Interviewer: The target is signal peptidase I from an Acidimicrobiia bacterium: MSRLRLFLTAVSATVVGFLARYVARFEAVDASMAPTIRAGDYLVATRLTGSSSRSVPPSTLVVFPHPTEADMLLVKRVVAVAGDTVGIHGGRLSVNQTALAQPWAQGALAGKGDWKLGKGQMFVLSDNRTVDTADSRTFGPIDTRSGVWRVRFRYWPISRIGAIGD

The starting nanobody, numbered sequentially along the chain, is: QVQLVESGGGLVQPGGSLRLSCAASGFTISEHLMSWVRQAPGEGFEWVSSIFPGGKIVDGDSAKGRFTTSRDDAKNTLYLQMSNLQPEDTGVYYCATIMENEYGGPEESWGQGTQVTVSS

Here is the predicted structure of the unmutated complex.
């Protein structure tokens, strides 16, 4: 299960913000996104808003609440957005009936299904398929109104500071 | 002892420019993540930009196309060159870094901030 911890900024008591300009920090606590994000990595993320969620770049990393488990935050990769169709068959991922290359992926893509994404929805997958973690194959597309953050960079450990997904 | 001191804020008219400085002491800024963060009155913090130890710069949405972050390693000073300032840029601007705490994890160090006011 991909889990994150939310940290307050040193000068503000309010980190859980729903304003469009909020920034937050997260610690990754498991390996569901390895090697892209390793346990013990610390991330900076910015809040997505309604209009900005439509312009999410392909393969963006997002933090969001687990759809059914309270107080649990997940980090995953967006592979599809509103209006897209997603197919998983025979270990292959397609978006809008076109195969999607997954250079970030570790391990085979398990499961099968077809999904049509509605307004405000994103389809998210773990990068590390060698561990048993939940993503949209399990809980379906996520809704951007649930409070979604875009990961901007890793800031700790110091040896791994930098942009993610270069 | 780690210290960060911001300066260069002030009152400016819309469309104007300012250069903010952050003088650092107690550590070498080229070896740490350095960031600009701002807070408008009554709002949360907004990430403006960061410069990595290797010199790569990443900008937040508000900085793209208007603000330039730079670092002078000889002076141990971080800069933010702001242009085409608008009233929405009003706020307190902080520089911040990440230090290692006694448990081997990250801990923030912040300056006191410098006020920027954009008003006609």
């Amino acid at each position: 299960m991909s889990r994150l911890r939310l940290f307050l900024t040193a000068v503000s008591a309010t980190v859980v913000g729903f304003l469009a300009r909020y920034v937050a920090r997260f610690e990754a606590v498991d390996a569901s996104m390895a090697p892209t994000i390793r346990a013990g990595d610390y991330l900076v993320a910015t809040r997505l808003t309604g209009s900005s969620s439509r312009s999410v770049p392909p393969s963006t990393l997002v933090v969001f609440p687990h759809p059914t488990e309270a107080d649990m935050l997940l980090v995953k990769r967006v592979v599809a957005v509103a209006g897209d169709t997603v197919g998983i068959h025979g270990g292959r991922l397609s978006v809008n009936q076109t195969a999607l290359a997954q250079p970030w992926a570790q391990g085979a893509l398990a499961g099968k299904g077809d999904w049509k994404l509605g307004k405000g929805q994103m389809f998210v997958l773990s990068d590390n398929r060698t561990v048993d973690t939940a993503d949209s194959r399990t809980f379906g597309p996520i809704d951007t109104r649930s409070g979604v953050w875009r990961v901007r960079f890793r800031y700790w450990p110091i040896s791994r500071i930098g942009a993610i997904g270069d | 002892q780690v210290q960060l001191v911001e300066s260069g804020g002030g009152l400016v008219q819309p469309g104007g420019s300012l250069r903010l400085s952050c003088a650092a002491s107690g550590f070498t800024i080229s070896e740490h993540l350095m960031s600009w963060v701002r807070q408008a009155p009554g709002e949360g913090f907004e990430w403006v930009s960061s410069i990595f130890p290797g010199g790569k710069i990443v900008d937040g949405d508000s900085a793209k196309g208007r603000f330039t972050t730079s670092r002078d390693d000889a002076k141990n000073t971080l800069y933010l060159q702001m242009s085409n300032l608008q009233p929405e840029d009003t706020g307190v601007y902080y520089c911040a870094t990440i230090m290692e705490n006694e448990y081997g994890g990250p801990e923030e160090s912040w300056g006191q901030g410098t006020q920027v006011t954009v008003s006609s």

Designer: All structures and effects here are model predictions, untested by experiment.

Interviewer: What does E108→Q do in the binder's CDR3?

Designer: Predicted affinity falls. E108 forms a salt bridge with target R25 and a hydrogen bond to the backbone of target A10. Glutamine lies against the target's T9 and R25 but makes neither bond, so the charge probably matters.

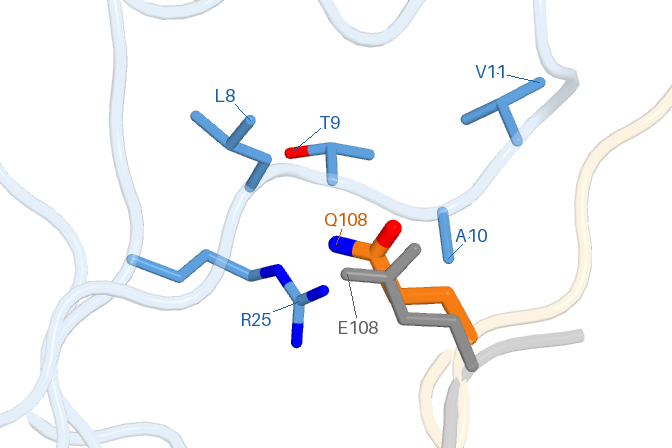
E108→Q near target T9, A10 and R25, with the old side chain gray, the new one orange and target residues blue. The close-ups each come from a single predicted structure, whose polar contacts are dashed; only those that persist from model to model count as bonds in the text.

Interviewer: And L33→K, in CDR1?

Designer: It is predicted to be very harmful. Leucine rests against the target's aromatic F153 and Y155, while the lysine mutant has no reliable binding pose. Burying a charge against those rings is probably costly.

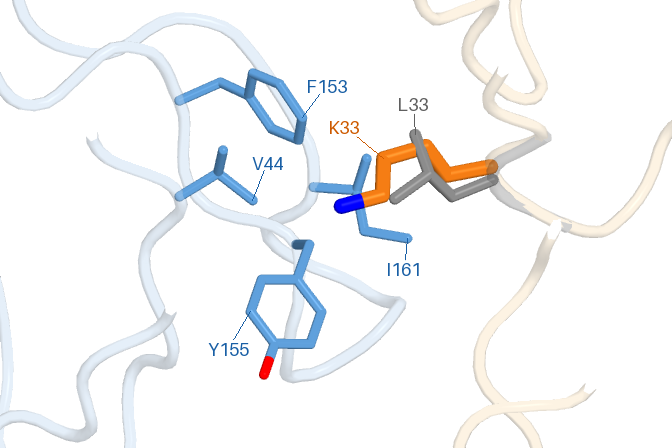
L33→K, overlaid on the earlier pose, near target F153 and Y155.

Interviewer: What about F52→L, in CDR2?

Designer: It is expected to reduce affinity. Phenylalanine contacts target F153, I161 and G162, and leucine trades I161 for A163. The binder shifts and, despite some new contacts, loses the salt bridge from its D61 to target R152. That rearrangement may explain the cost.

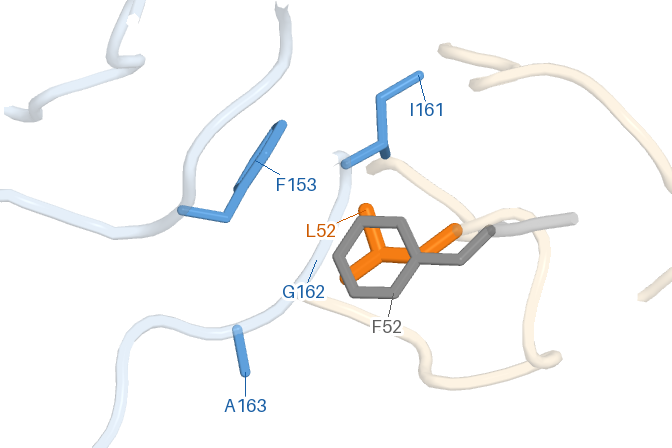
F52→L beside target F153, I161, G162 and A163.

Interviewer: How does G104→A in CDR3 fare?

Designer: Predicted affinity falls sharply. Glycine only grazes target W156, yet alanine leaves the model without a dependable pose. The contacts don't explain this; perhaps the loop needs a backbone shape that glycine adopts more easily.

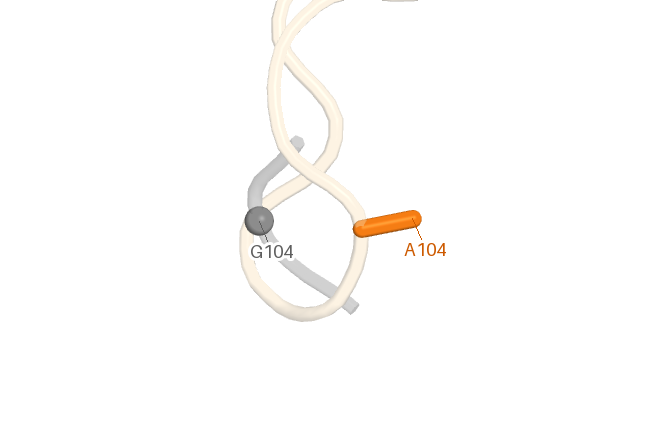
G104→A, overlaid on the earlier pose, with no target residue close enough to draw.

Interviewer: What happens with I98→F, in the same loop?

Designer: It is predicted to be harmless, with essentially no change. Phenylalanine keeps isoleucine's contacts with target Y155 and W156 and also reaches R25, while binder G104 gains a backbone hydrogen bond to W156. These extras bring no clear benefit, so I98 stays.

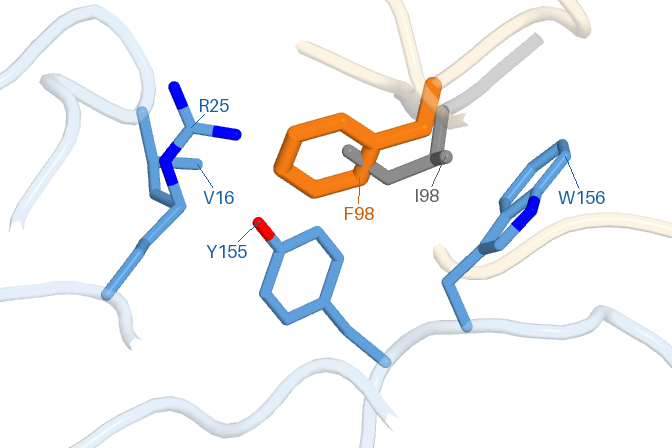
I98→F among target R25, Y155 and W156.

Interviewer: And P106→I, also in CDR3?

Designer: It is expected to reduce affinity greatly. Proline nestles among target Y42, Y155 and W156, but no convincing pose emerges with isoleucine. A hydrophobic side chain alone seems insufficient, and proline's ring may both fit the aromatic cluster and stiffen the loop.

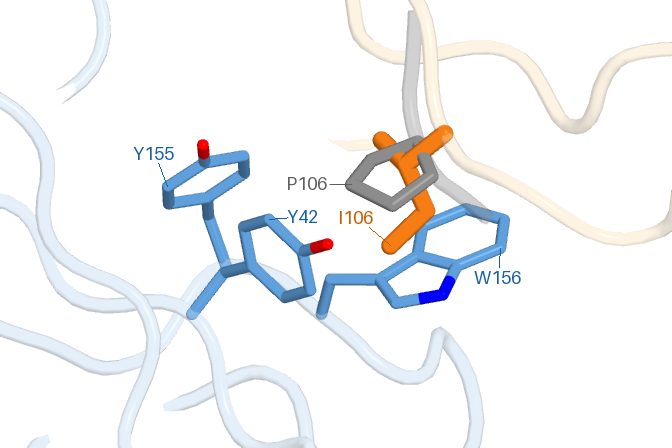
P106→I, overlaid on the earlier pose, near target Y42, Y155 and W156.

Interviewer: What does V58→L do in CDR2?

Designer: Predicted affinity rises. Valine contacts target F153, and the longer leucine keeps that contact while reaching A163. Binder P53 loses touch with target I161, but fuller coverage of the nonpolar surface plausibly outweighs that. This mutant becomes the best design so far, and V58→L carries forward.

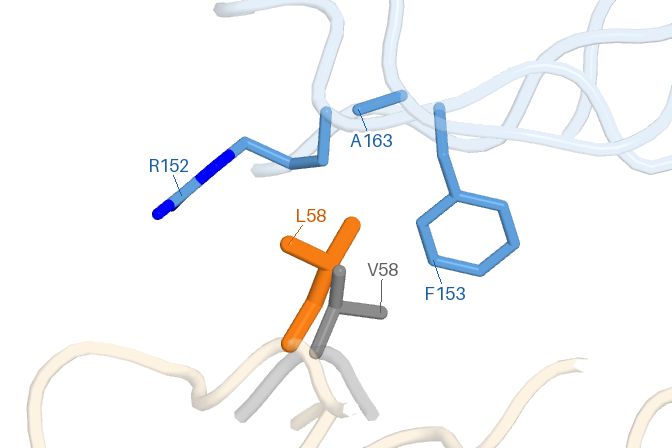
V58→L beside target R152, F153 and A163.

Interviewer: With L58 in place, what does G104→A do?

Designer: It is again predicted to be very harmful. Glycine's light touch on target W156 gives way to no consistent contact, the binder shifts, and its I98 comes off W156. This supports an indirect role for glycine in shaping the loop.

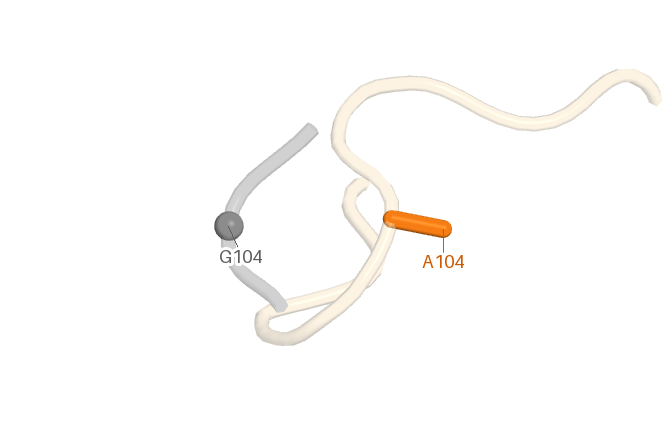
G104→A, with the old binder overlaid on the new pose and no target residue close enough to draw.

Interviewer: What about S50→W, in CDR2?

Designer: It is expected to reduce affinity. Serine sits against target F153, and tryptophan reaches V23 and V44 as well. However, the pose moves: binder W47 loses target R152 and F153, and binder L58 loses A163. The large ring seems to gain contacts at its neighbours' expense.

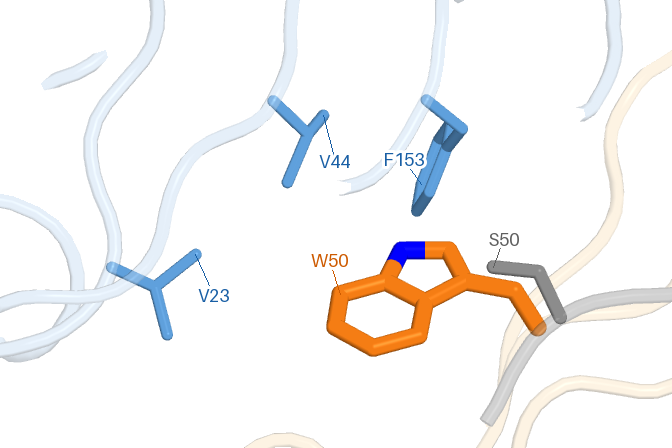
S50→W near target V23, V44 and F153.

Interviewer: And K56→Y, further along that loop?

Designer: Predicted affinity falls. Lysine only brushes target A163, and tyrosine does little more with A163 and D166. Elsewhere, binder F45 gains a backbone hydrogen bond with target V23, and binder L58 meets R152. The contacts don't account for the decline.

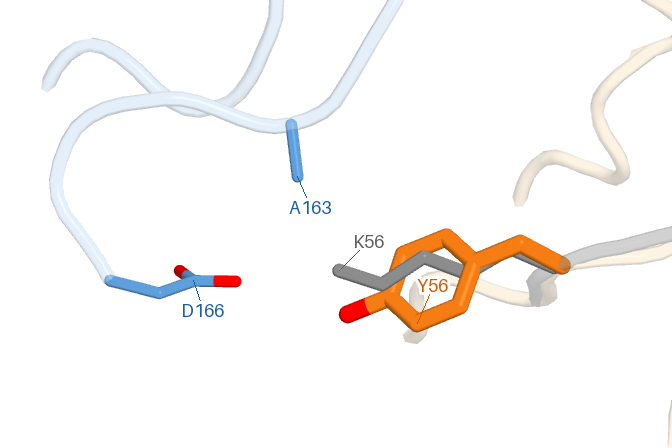
K56→Y near target A163 and D166.

Interviewer: How does L33→N fare in CDR1?

Designer: It is predicted to be strongly harmful. Leucine's close fit against target F153 and Y155 becomes faint contact with those rings and I161. Together with the lysine result, this suggests the position needs a nonpolar side chain.

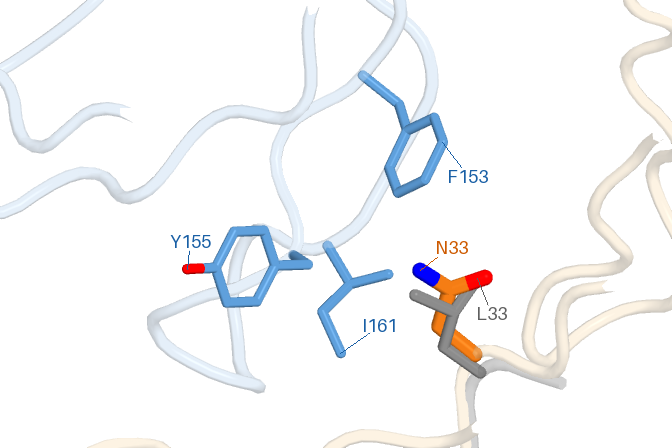
L33→N beside target F153, Y155 and I161.

Interviewer: What happens with F52→D?

Designer: This substitution is expected to reduce affinity. Aspartate gives up phenylalanine's contact with target F153 and only skims I161 and G162. The binder shifts, bringing its L33 onto I161 and its K56 into a salt bridge with target D166. Those gains apparently cannot offset placing a charge beside a nonpolar patch.

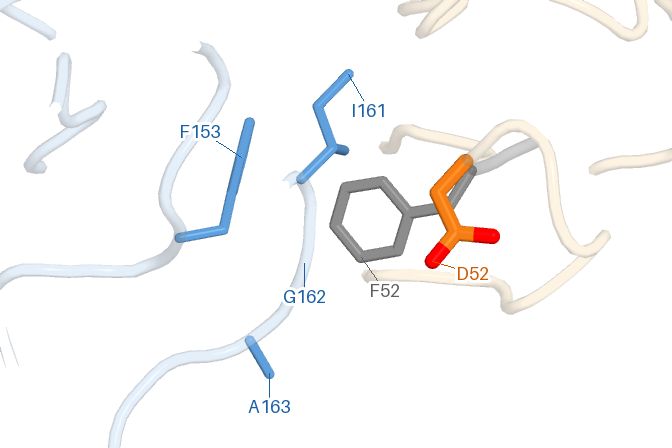
F52→D near target F153, I161, G162 and A163.

Interviewer: And G105→E, in CDR3?

Designer: It is predicted to be harmful. Glycine lightly touches target W156, while glutamate finds no lasting partner. So small a contact change explains little, though the loop may prefer glycine's flexibility here too.

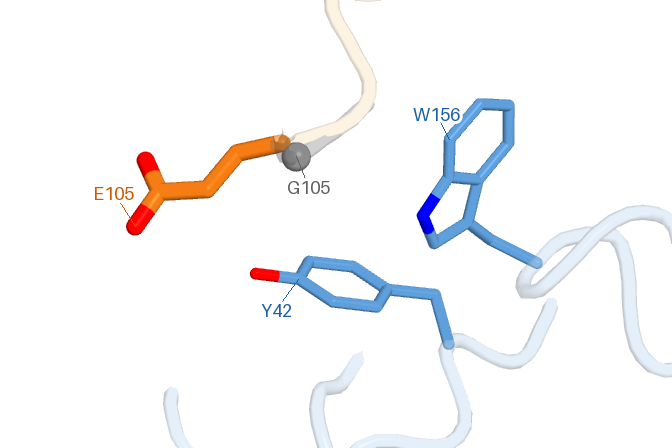
G105→E near target Y42 and W156.

Interviewer: What does F52→T do?

Designer: It is expected to enhance affinity. Of phenylalanine's target partners, F153, I161 and G162, threonine keeps only I161. Binder S50 also loses F153, but binder L33 and P53 now settle against I161. A small, uncharged residue may let them close in without the shift seen with leucine or aspartate. F52→T joins V58→L in the best design so far.

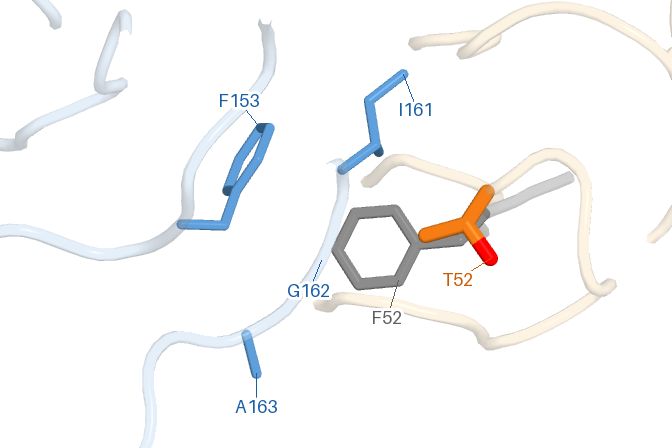
F52→T beside target F153, I161, G162 and A163.

Interviewer: And P106→Q, in CDR3?

Designer: Predicted affinity falls steeply. Proline's fit among target Y42, Y155 and W156 gives way to no trustworthy pose. Since polar glutamine and nonpolar isoleucine both have this effect, proline's shape and rigidity probably matter more than polarity.

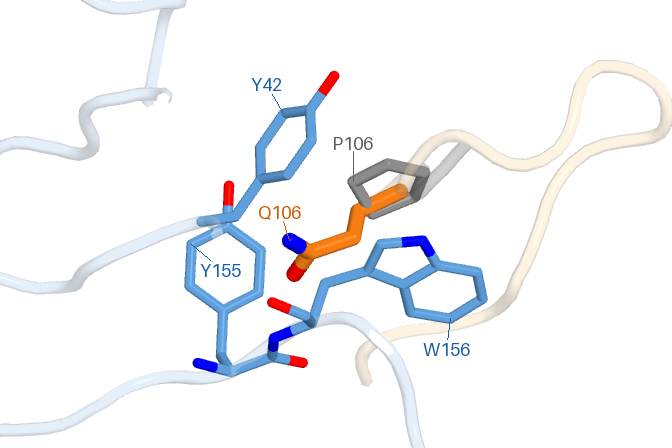
P106→Q, overlaid on the earlier pose, near target Y42, Y155 and W156.

Interviewer: Which design is best overall?

Designer: The F52→T/V58→L mutant, which is predicted to bind better than the start, with moderate confidence in its modelled interface. Its sequence is: QVQLVESGGGLVQPGGSLRLSCAASGFTISEHLMSWVRQAPGEGFEWVSSITPGGKILDGDSAKGRFTTSRDDAKNTLYLQMSNLQPEDTGVYYCATIMENEYGGPEESWGQGTQVTVSS

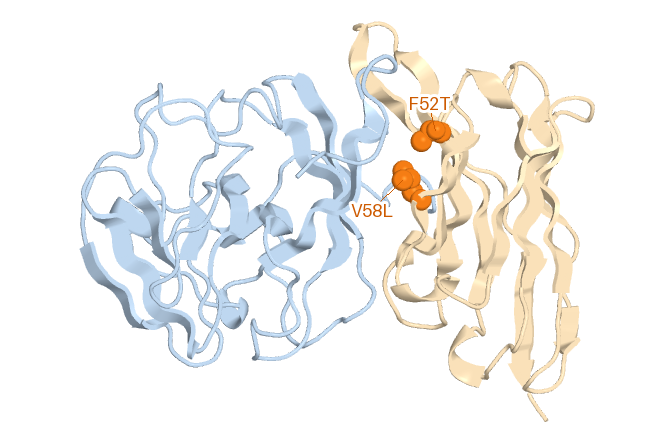
The final complex, with the target pale blue, the binder pale orange and the side chains that differ from the start as orange spheres.

Interviewer: What does this target want from a binder?

Designer: The predictions favor close, nonpolar coverage of target Y42, F153, Y155, W156 and I161. On the binder, that means leucine at 33, proline at 106 and a hydrophobic residue at 98, where isoleucine and phenylalanine do about equally well. In CDR2, they favor leucine at 58 against target F153 and threonine at 52 against I161, with S50 kept small and K56 retained.

They also favor a negative charge at binder 108, facing target R25. The binder's framework contributes too, though no substitution probes it: W47 lies against target V23, R152 and F153, while E46 and D61 form salt bridges with target R21 and R152, respectively.

The changes to avoid, according to the predictions, are polar or charged residues at binder 33, leucine or aspartate at 52, a bulky ring at 50, and replacing G104, G105 or P106, which probably hold CDR3 in shape against the target's aromatic rings.